The target is a MoaD/ThiS family protein from Candidatus Verstraetearchaeota, possibly one domain of a longer chain. Relatives of this kind are small sulfur carriers with a ubiquitin-like fold. Its sequence is: MRVKVSYLSILRDATGVKEEEIQLEEGSTVEDLIGFLIEKYGEKVRRLLTDSEIEQGIMITLDGVLLSKADMKNPISDGSEVLIGLPPFGG

The site combines a helix and the edge of a neighbouring strand. The helical part offers Gly35, Phe36, Glu39, Lys40, Tyr41, Glu43 and Arg46, with Gly42 in a loop; the strand supplies Glu20, Glu21, Ile22, Gln23 and Leu24, and leads into Glu25. So there is one greasy aromatic, Phe36, in a surface rich in charge, much of it negative.

The binder is a nanobody of 116 residues, numbered straight along the chain rather than by an antibody scheme. This is the first template: QVQLQESGGGLVQAGGSLRLSCAASGNTSGIGWMGWYRQAPGKEREFVAGIYKTATNYADSVKGRFTISRDNAKNTVYLQMNSLKPEDTAVYYCAARDSASDGVYWGQGTQVTVSS

A model of the two together, with the target as the first chain:
């Protein structure tokens, strides 16, 4: 299944791209997606996506819906869009 | 220490195919993510494809034409390149990330030349 990931602010600087498409195994979760990104980009992304950073400012949306920590184990659908970064208002 | 060795490059006509291989040797137990980059003359090195477990991703310019795969038993990653274009002409580099050290290992590169 295909997932589009878009990056805002500090995540865009850390990855060097605005967006990318990732092919995941059926049944993969947001947590699995974050794992791939951390392994691809290393510590500069890992530091930004800790549980405490997500609670304190890093926004993750799935198909436009803001995710909580409890939602990270929810499965992703084929063609879903995930947005990660600092929200434009929290600057 | 990890060493990466690419092979499979060469000269091919537009529309043709090549399969690149990258064999990892040495202390590979910490290697998770592996991928391919390429560098054309006068340009910066750019991402082509990456793989970790079953997850993959591709640069837009190669999506649908290139396929990355991995044989964990051989510590080898492959890049199947189909429908090649002159714009794909570059030196192709294998890359691997060591999760423990956060270090990136690079191969020496293999030349791919696509003639029109």
């Amino acid at each position: 299944m295909r997932v589009k990931v878009s990056y805002l602010s500090i995540l865009r600087d850390a990855t060097g791209v605005k967006e990318e498409e990732i092919q995941l195994e059926e049944g993969s979760t947001v947590e699995d997606l974050i794992g791939f990104l951390i392994e691809k980009y290393g510590e500069k992304v890992r530091r930004l996506l800790t549980d405490s950073e997500i609670e304190q400012g890093i926004m993750i949306t799935l198909d436009g819906v803001l995710l909580s920590k409890a939602d990270m184990k929810n499965p992703i659908s084929d063609g879903s869009e995930v947005l990660i970064g600092l929200p434009p208002f929290g600057g | 220490q990890v060493q990466l060795q690419e092979s499979g490059g060469g000269l091919v006509q537009a529309g043709g195919s090549l399969r690149l291989s990258c064999a990892a040797s040495g202390n590979t137990s910490g290697i998770g993510w592996m991928g391919w980059y390429r560098q054309a003359p006068g340009k910066e090195r750019e991402f082509v494809a990456g793989i970790y477990k079953t997850a993959t991703n591709y640069a837009d310019s190669v999506k649908g034409r290139f396929t990355i795969s991995r044989d964990n038993a051989k510590n080898t990653v492959y890049l199947q390149m189909n429908s090649l274009k002159p714009e794909d002409t570059a030196v192709y580099y294998c890359a691997a990330r060591d999760s423990a050290s956060d270090g990136v290992y690079w191969g020496q590169g293999t030349q791919v030349t696509v003639s029109s």

Everything here, structures and binding effects alike, comes from computation; nothing was measured at the bench.

The first mutant is N57S, in CDR2. The template's Asn57 hydrogen-bonds to the target's Glu20 and packs against Ile22 and Phe36. The mutation is expected to reduce affinity severely, so the template stays. The model no longer settles on a way of docking, so there are no new contacts to read. Serine is smaller and has no amide, and probably can't cover the same polar and greasy neighbours.

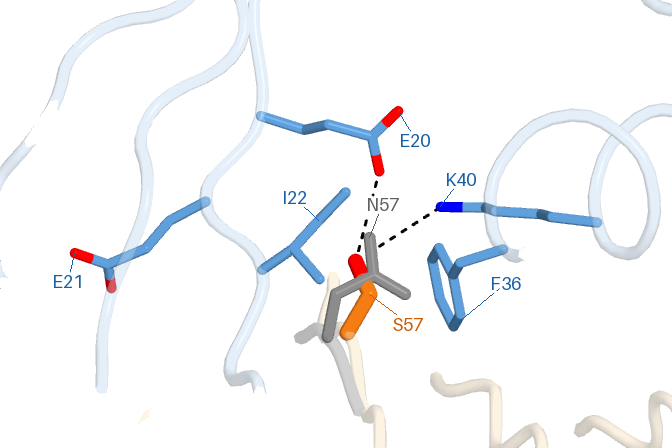
Close-up of N57S with the old side chain in gray, the new one in orange and target residues Glu20, Glu21, Ile22, Phe36 and Lys40 in blue. Only one of the repeated predictions is pictured each time, with dashes for its possible hydrogen bonds; the text goes by what most predictions agree on, which may be fewer bonds.

The next mutant combines I51N and Y52K in CDR2 with S99T in CDR3. In the template, Ile51 only grazes the target's Phe36, Tyr52 packs on Phe36 and Glu39, and Ser99 hydrogen-bonds to Glu39. Together the three are expected to reduce affinity by a wide margin, and the template is kept. No reliable docking is predicted. Losing the aromatic ring beside Phe36 may matter, but the trio can't be untangled.

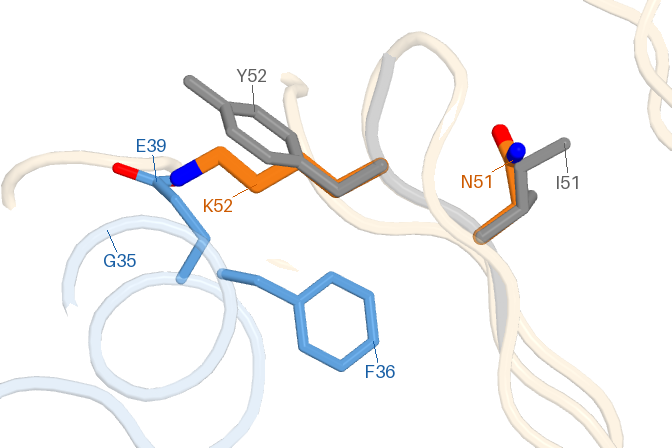
Close-up of Y52K and I51N, laid onto the earlier design's pose, with target residues Gly35, Phe36 and Glu39.

R97V changes CDR3. Arg97 uses its side chain to hydrogen-bond to the backbone of the target's Glu39 and Lys40, and it also packs on Tyr41 and Gly42. Affinity is expected to be greatly reduced, and the template carries on unchanged. The predicted complex loses its definition. Valine is short and can't hydrogen-bond through its side chain, which likely explains the drop.

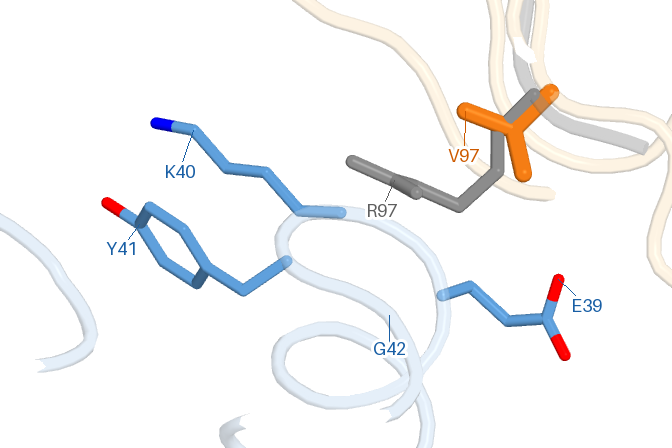
Close-up of R97V, laid onto the earlier design's pose, with target residues Glu39, Lys40, Tyr41 and Gly42.

Now W33N in CDR1 joins Y52N and N57D in CDR2. Trp33 packs on the target's Phe36, Glu39 and Lys40; Tyr52 covers Phe36 and Glu39; Asn57 bonds to Glu20 and rests on Ile22 and Phe36. This mutant is expected to reduce affinity heavily, leaving the template in place. The model can't place it with confidence. Two aromatics are gone and a negative charge now sits near Glu20 and Glu21, either of which could hurt; the mutant doesn't say which does.

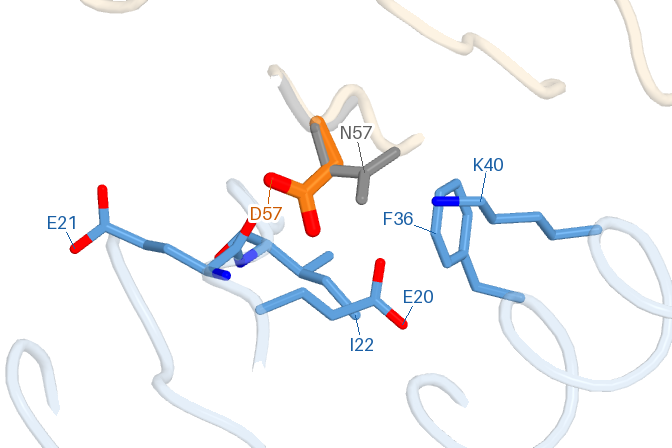
Close-up of N57D, laid onto the earlier design's pose, with target residues Glu20, Glu21, Ile22, Phe36 and Lys40.

W33K, Y52M and T56L come together next. Trp33 and Tyr52 make the aromatic contacts just described, while Thr56 pairs with the target's Gln23, backbone to backbone. A large reduction in affinity is expected, and the template doesn't change. Again the interface isn't resolved. Both aromatic rings are lost at once, a plausible cause, though the share due to T56L is unknown.

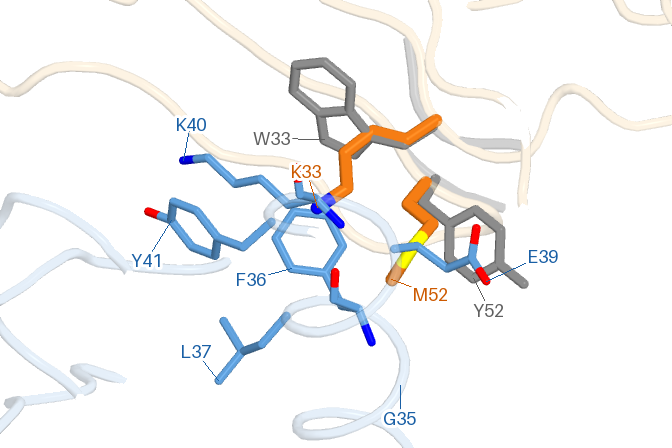
Close-up of Y52M and W33K, laid onto the earlier design's pose, with target residues Gly35, Phe36, Leu37, Glu39, Lys40 and Tyr41.

A55Y is a single mutation in CDR2, where the small Ala55 packs on the target's Phe36. It is expected to reduce affinity drastically, so the template remains. No trustworthy arrangement emerges from the prediction. Tyrosine is much bulkier than alanine, and there is probably no room for it against the helix.

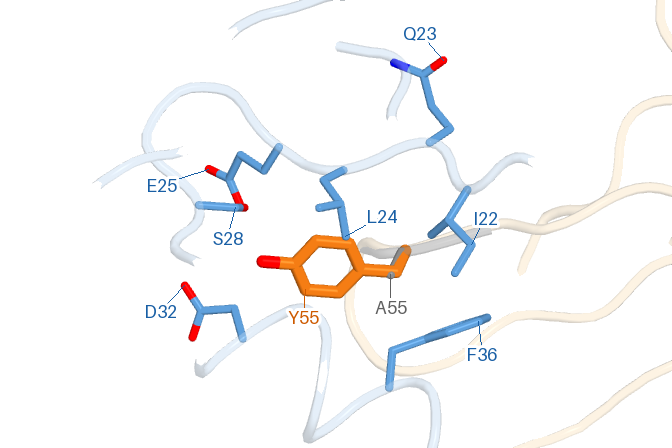
Close-up of A55Y, laid onto the earlier design's pose, with target residues Ile22, Gln23, Leu24, Glu25, Ser28, Asp32 and Phe36.

N57L returns to Asn57, with its hydrogen bond to the target's Glu20 and its packing on Ile22 and Phe36. The mutant is expected to reduce affinity strongly, and the template holds. Its binding mode is left undetermined. Leucine is about the size of asparagine and suits greasy neighbours, but it can't hydrogen-bond through its side chain, which suggests that the polar half of Asn57's job matters.

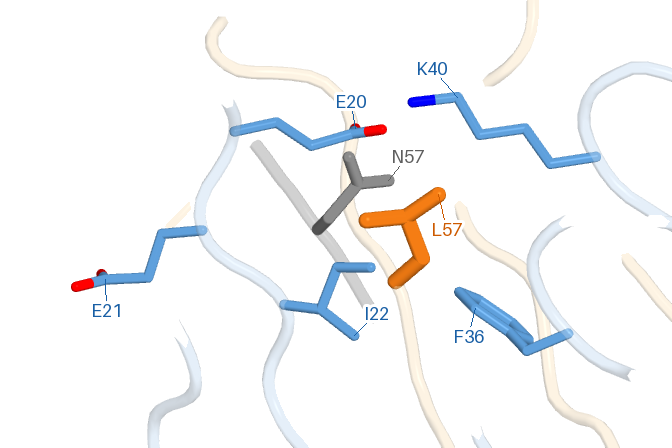
Close-up of N57L with target residues Glu20, Glu21, Ile22, Phe36 and Lys40.

The next mutant carries G30S in CDR1, T54S in CDR2 and G103I in CDR3. Gly30 and Gly103 have no lasting contact with the target, while Thr54 hydrogen-bonds to Glu25 and packs on it. The combination is expected to enhance affinity greatly, and it becomes the new template, with all three mutations carried forward. Ser54 keeps both contacts with Glu25, and Ser30 and Ile103 still don't touch the target steadily. The contacts therefore don't explain the gain, and it can't be assigned to any one of the three.

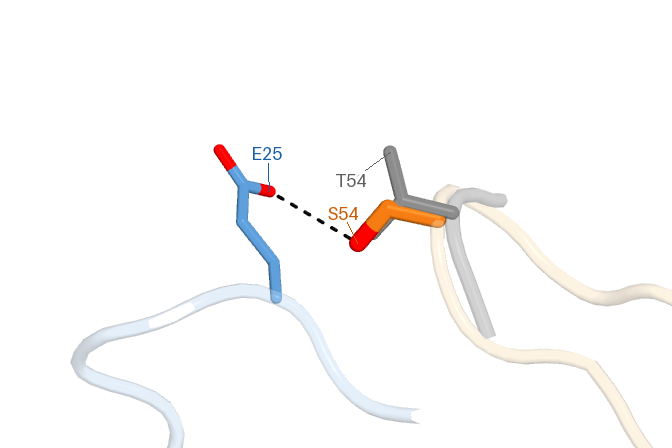
Close-up of T54S with target residue Glu25.

On this template, Y58W in CDR2 is combined with S99V and D102L in CDR3. Tyr58 just brushes the target's Glu21, Ser99 hydrogen-bonds to Glu39, and Asp102 packs on Gly42 and Glu43 while its side chain bonds to the backbone of Glu43. Affinity is expected to be much reduced, and the template stands. The complex is no longer predicted clearly. Valine and leucine remove two polar side chains that hydrogen-bond here, a likely but unseparated cause.

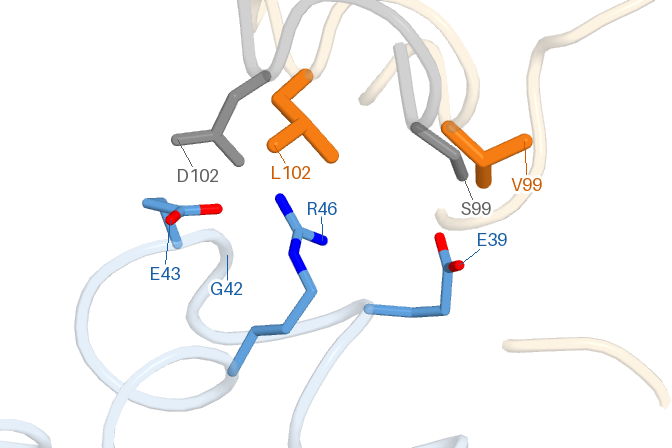
Close-up of D102L and S99V, laid onto the earlier design's pose, with target residues Glu39, Gly42, Glu43 and Arg46.

Y52L, S54F and D102S follow as a set. Tyr52 packs on the target's Gly35, Phe36 and Glu39, Ser54 bonds to and packs on Glu25, and Asp102 holds Gly42 and Glu43 as before. The set is expected to reduce affinity by a large amount, so the template is retained. Its docking is too uncertain to describe. One possible factor is S54F, which puts a large greasy ring where a small hydroxyl met a charged residue.

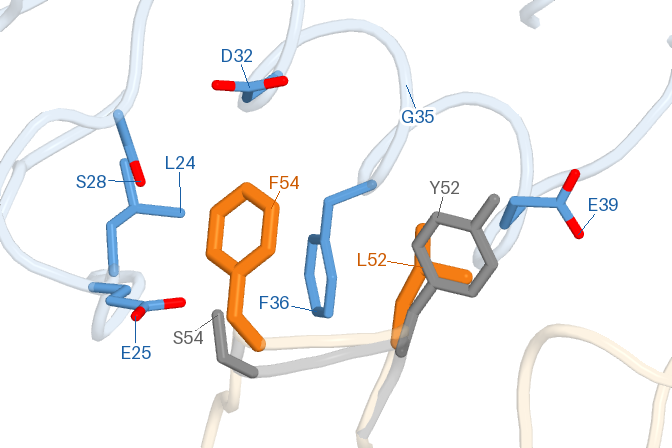
Close-up of Y52L and S54F, laid onto the earlier design's pose, with target residues Leu24, Glu25, Ser28, Asp32, Gly35, Phe36 and Glu39.

N57S is tried again on the current template, where Asn57 hydrogen-bonds to both Glu20 and Lys40 of the target and packs on Ile22 and Phe36. It is expected to reduce affinity, plainly though not as drastically as before, and isn't adopted. This time the interface can be read: Ser57 still packs on Ile22 and Phe36, but both hydrogen bonds are gone. That fits the idea that serine is too small to replace the amide.

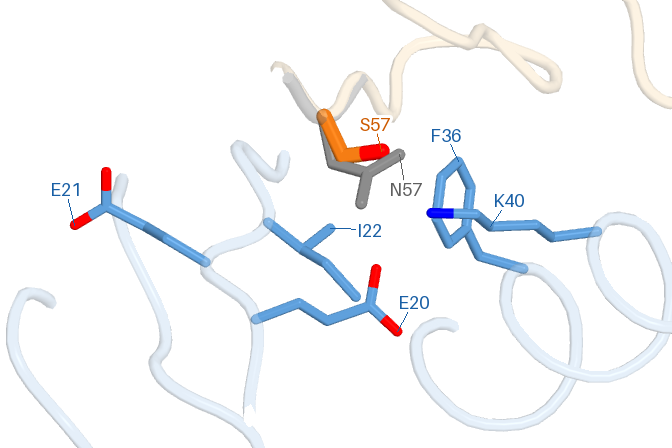
Close-up of N57S on the later template with target residues Glu20, Glu21, Ile22, Phe36 and Lys40.

S99D tests CDR3 alone. Ser99 hydrogen-bonds to the target's Glu39. The mutation is expected to reduce affinity very substantially, and the template is unchanged. No dependable interface is predicted. Aspartate brings a negative charge up to a negative glutamate, so repulsion is the likely reason.

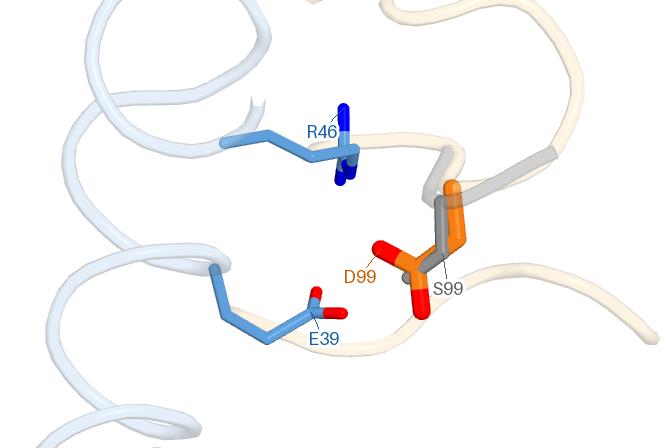
Close-up of S99D with target residues Glu39 and Arg46.

W33F is another single mutation, in CDR1. Trp33 packs on the target's Phe36, Glu39 and Lys40. This one is expected to enhance affinity, by a clear step, and Phe33 goes into the template. It packs on the same three residues. Nearby, Asn57 swaps its bond to Glu20 for one to the backbone of Glu21, and Tyr52 no longer packs on Gly35. Perhaps the smaller ring fits more comfortably while remaining aromatic.

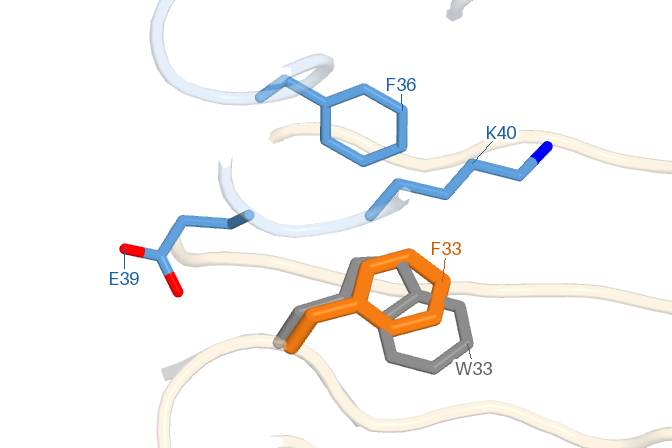
Close-up of W33F with target residues Phe36, Glu39 and Lys40.

F33Y follows at the same position, where Phe33 packs on the target's Phe36, Glu39 and Lys40. It is expected to reduce affinity, clearly but not drastically, so Phe33 stays. Tyr33 packs on the same trio, yet Asn57 returns to Glu20 and loses its bonds to Lys40 and the Glu21 backbone. The added hydroxyl seems to earn no contact of its own and may disturb the neighbourhood.

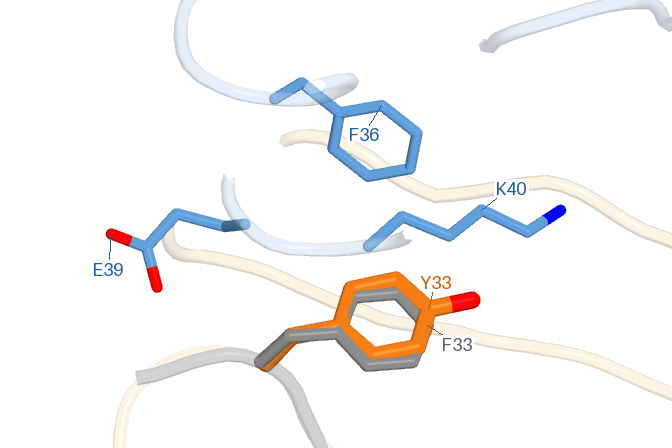
Close-up of F33Y with target residues Phe36, Glu39 and Lys40.

N57H goes back to CDR2. Asn57 now hydrogen-bonds to the target's Lys40 and the backbone of Glu21, and packs on Ile22 and Phe36. A steep reduction in affinity is expected, and the template keeps asparagine. The model finds no convincing fit. Histidine can hydrogen-bond too, so polarity alone isn't enough; its larger ring probably doesn't suit the space.

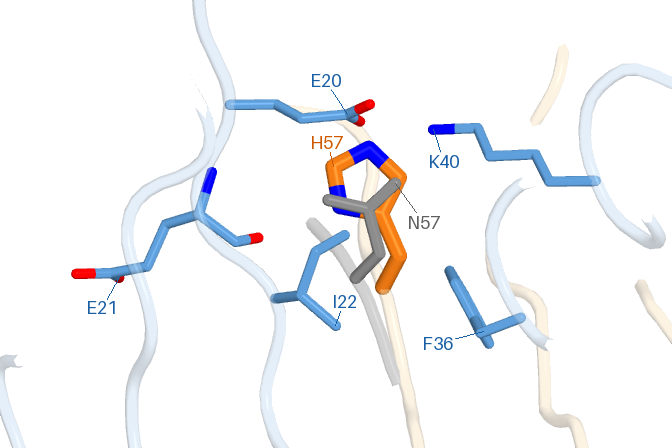
Close-up of N57H with target residues Glu20, Glu21, Ile22, Phe36 and Lys40.

F33R, I51V and D102R are made together. Phe33 packs on Phe36, Glu39 and Lys40 of the target, Ile51 skims Phe36, and Asp102 packs on Gly42 and Glu43 and bonds to the backbone of Glu43. The mutant is expected to reduce affinity profoundly, and the template survives intact. Its pose can't be trusted. Replacing an aromatic with a charged chain beside Phe36 is one likely problem, though the three effects are mixed.

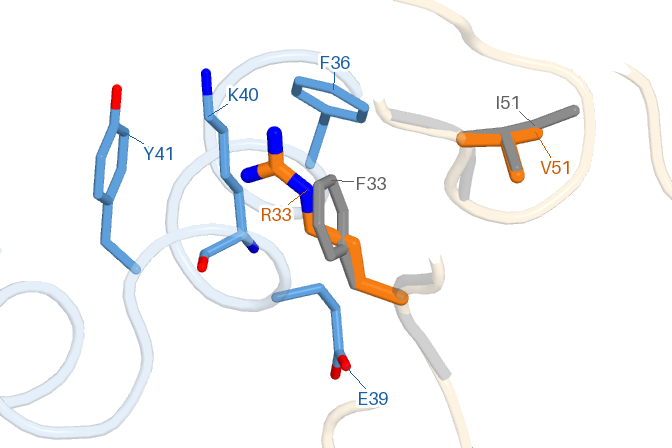
Close-up of F33R and I51V, laid onto the earlier design's pose, with target residues Phe36, Glu39, Lys40 and Tyr41.

The next trio is S54L and N57G in CDR2 with S99P in CDR3. Ser54 bonds to the target's Glu25, Asn57 to Lys40 and the Glu21 backbone, and Ser99 to Glu39. Affinity is expected to be reduced enormously, and the template is kept. No clear complex is predicted. All three replacements have side chains that can't hydrogen-bond, which may be the shared fault.

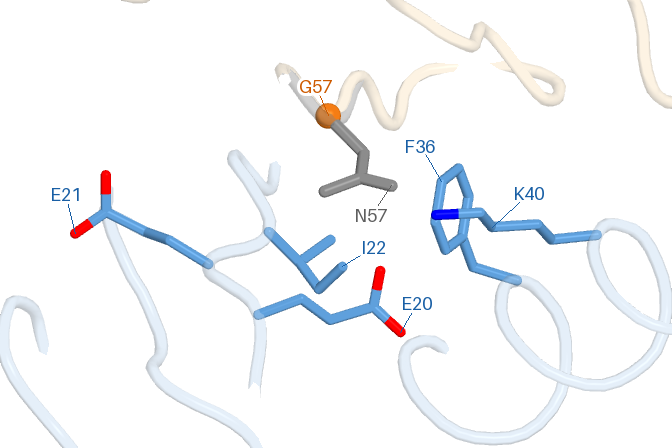
Close-up of N57G, laid onto the earlier design's pose, with target residues Glu20, Glu21, Ile22, Phe36 and Lys40.

Finally, R97S. Arg97 now hydrogen-bonds to the backbone of the target's Glu39, Lys40 and Tyr41, and packs on Tyr41 and Gly42. The mutation is expected to reduce affinity massively, so arginine remains. The predicted docking falls apart. Serine is polar but far shorter, so reach seems to matter as well as hydrogen bonding.

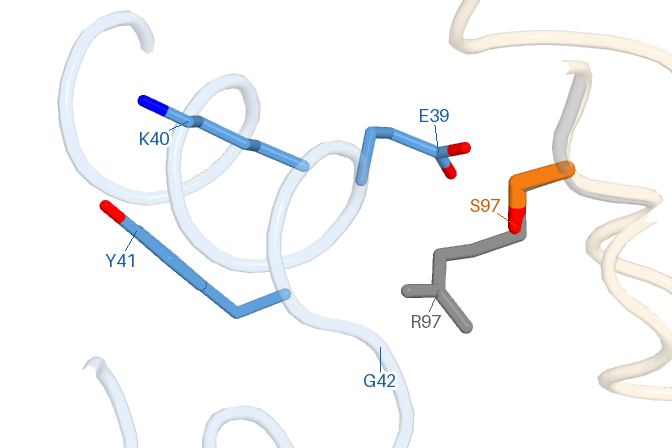
Close-up of R97S, laid onto the earlier design's pose, with target residues Glu39, Lys40, Tyr41 and Gly42.

The best design overall is therefore the starting nanobody with G30S, W33F, T54S and G103I, and it is expected to bind far more tightly than the start: QVQLQESGGGLVQAGGSLRLSCAASGNTSSIGFMGWYRQAPGKEREFVAGIYKSATNYADSVKGRFTISRDNAKNTVYLQMNSLKPEDTAVYYCAARDSASDIVYWGQGTQVTVSS

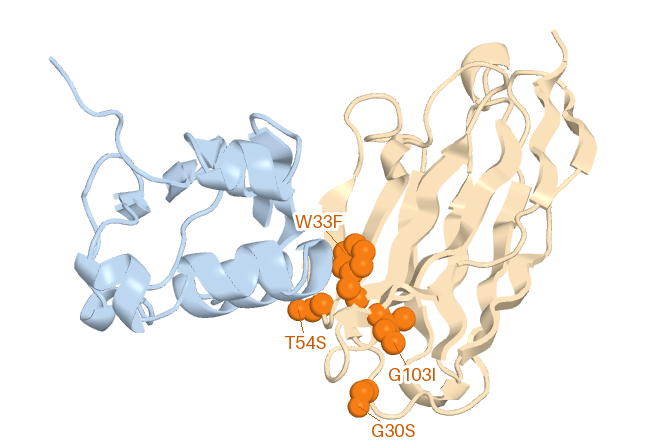
The whole final complex, with the target in pale blue, the binder in pale orange and the side chains that differ from the start as orange spheres.

As for what this target wants, the predictions favor an aromatic at position 33 against Phe36, Glu39 and Lys40, with phenylalanine ahead of both tryptophan and tyrosine. Asn57 is the most thoroughly tested position: serine, leucine and histidine all lose on their own, so a side chain of asparagine's size and polarity looks best between the strand and the helix. Arg97 needs its length and its hydrogen bonds to the helix backbone, since neither valine nor serine replaces it. Keep position 55 small, as tyrosine fails there, and avoid a negative charge at 99, facing Glu39.

Other lessons are softer. Tyr52 on Phe36 and Asp102 at Gly42 and Glu43 look worth keeping, but they were only changed alongside other residues. The same goes for a small hydroxyl at 54 near Glu25, where serine sits in a winning combination and phenylalanine and leucine in losing ones. Thr56, which pairs with Gln23, was changed only once and in company. Phe47 on Lys40 and Lys63, in a salt bridge with Glu21, were never varied, so their importance is only suggested by their contacts. Lastly, G30S and G103I arrived with a large predicted gain without touching the target steadily, a reminder that a contact list doesn't explain everything.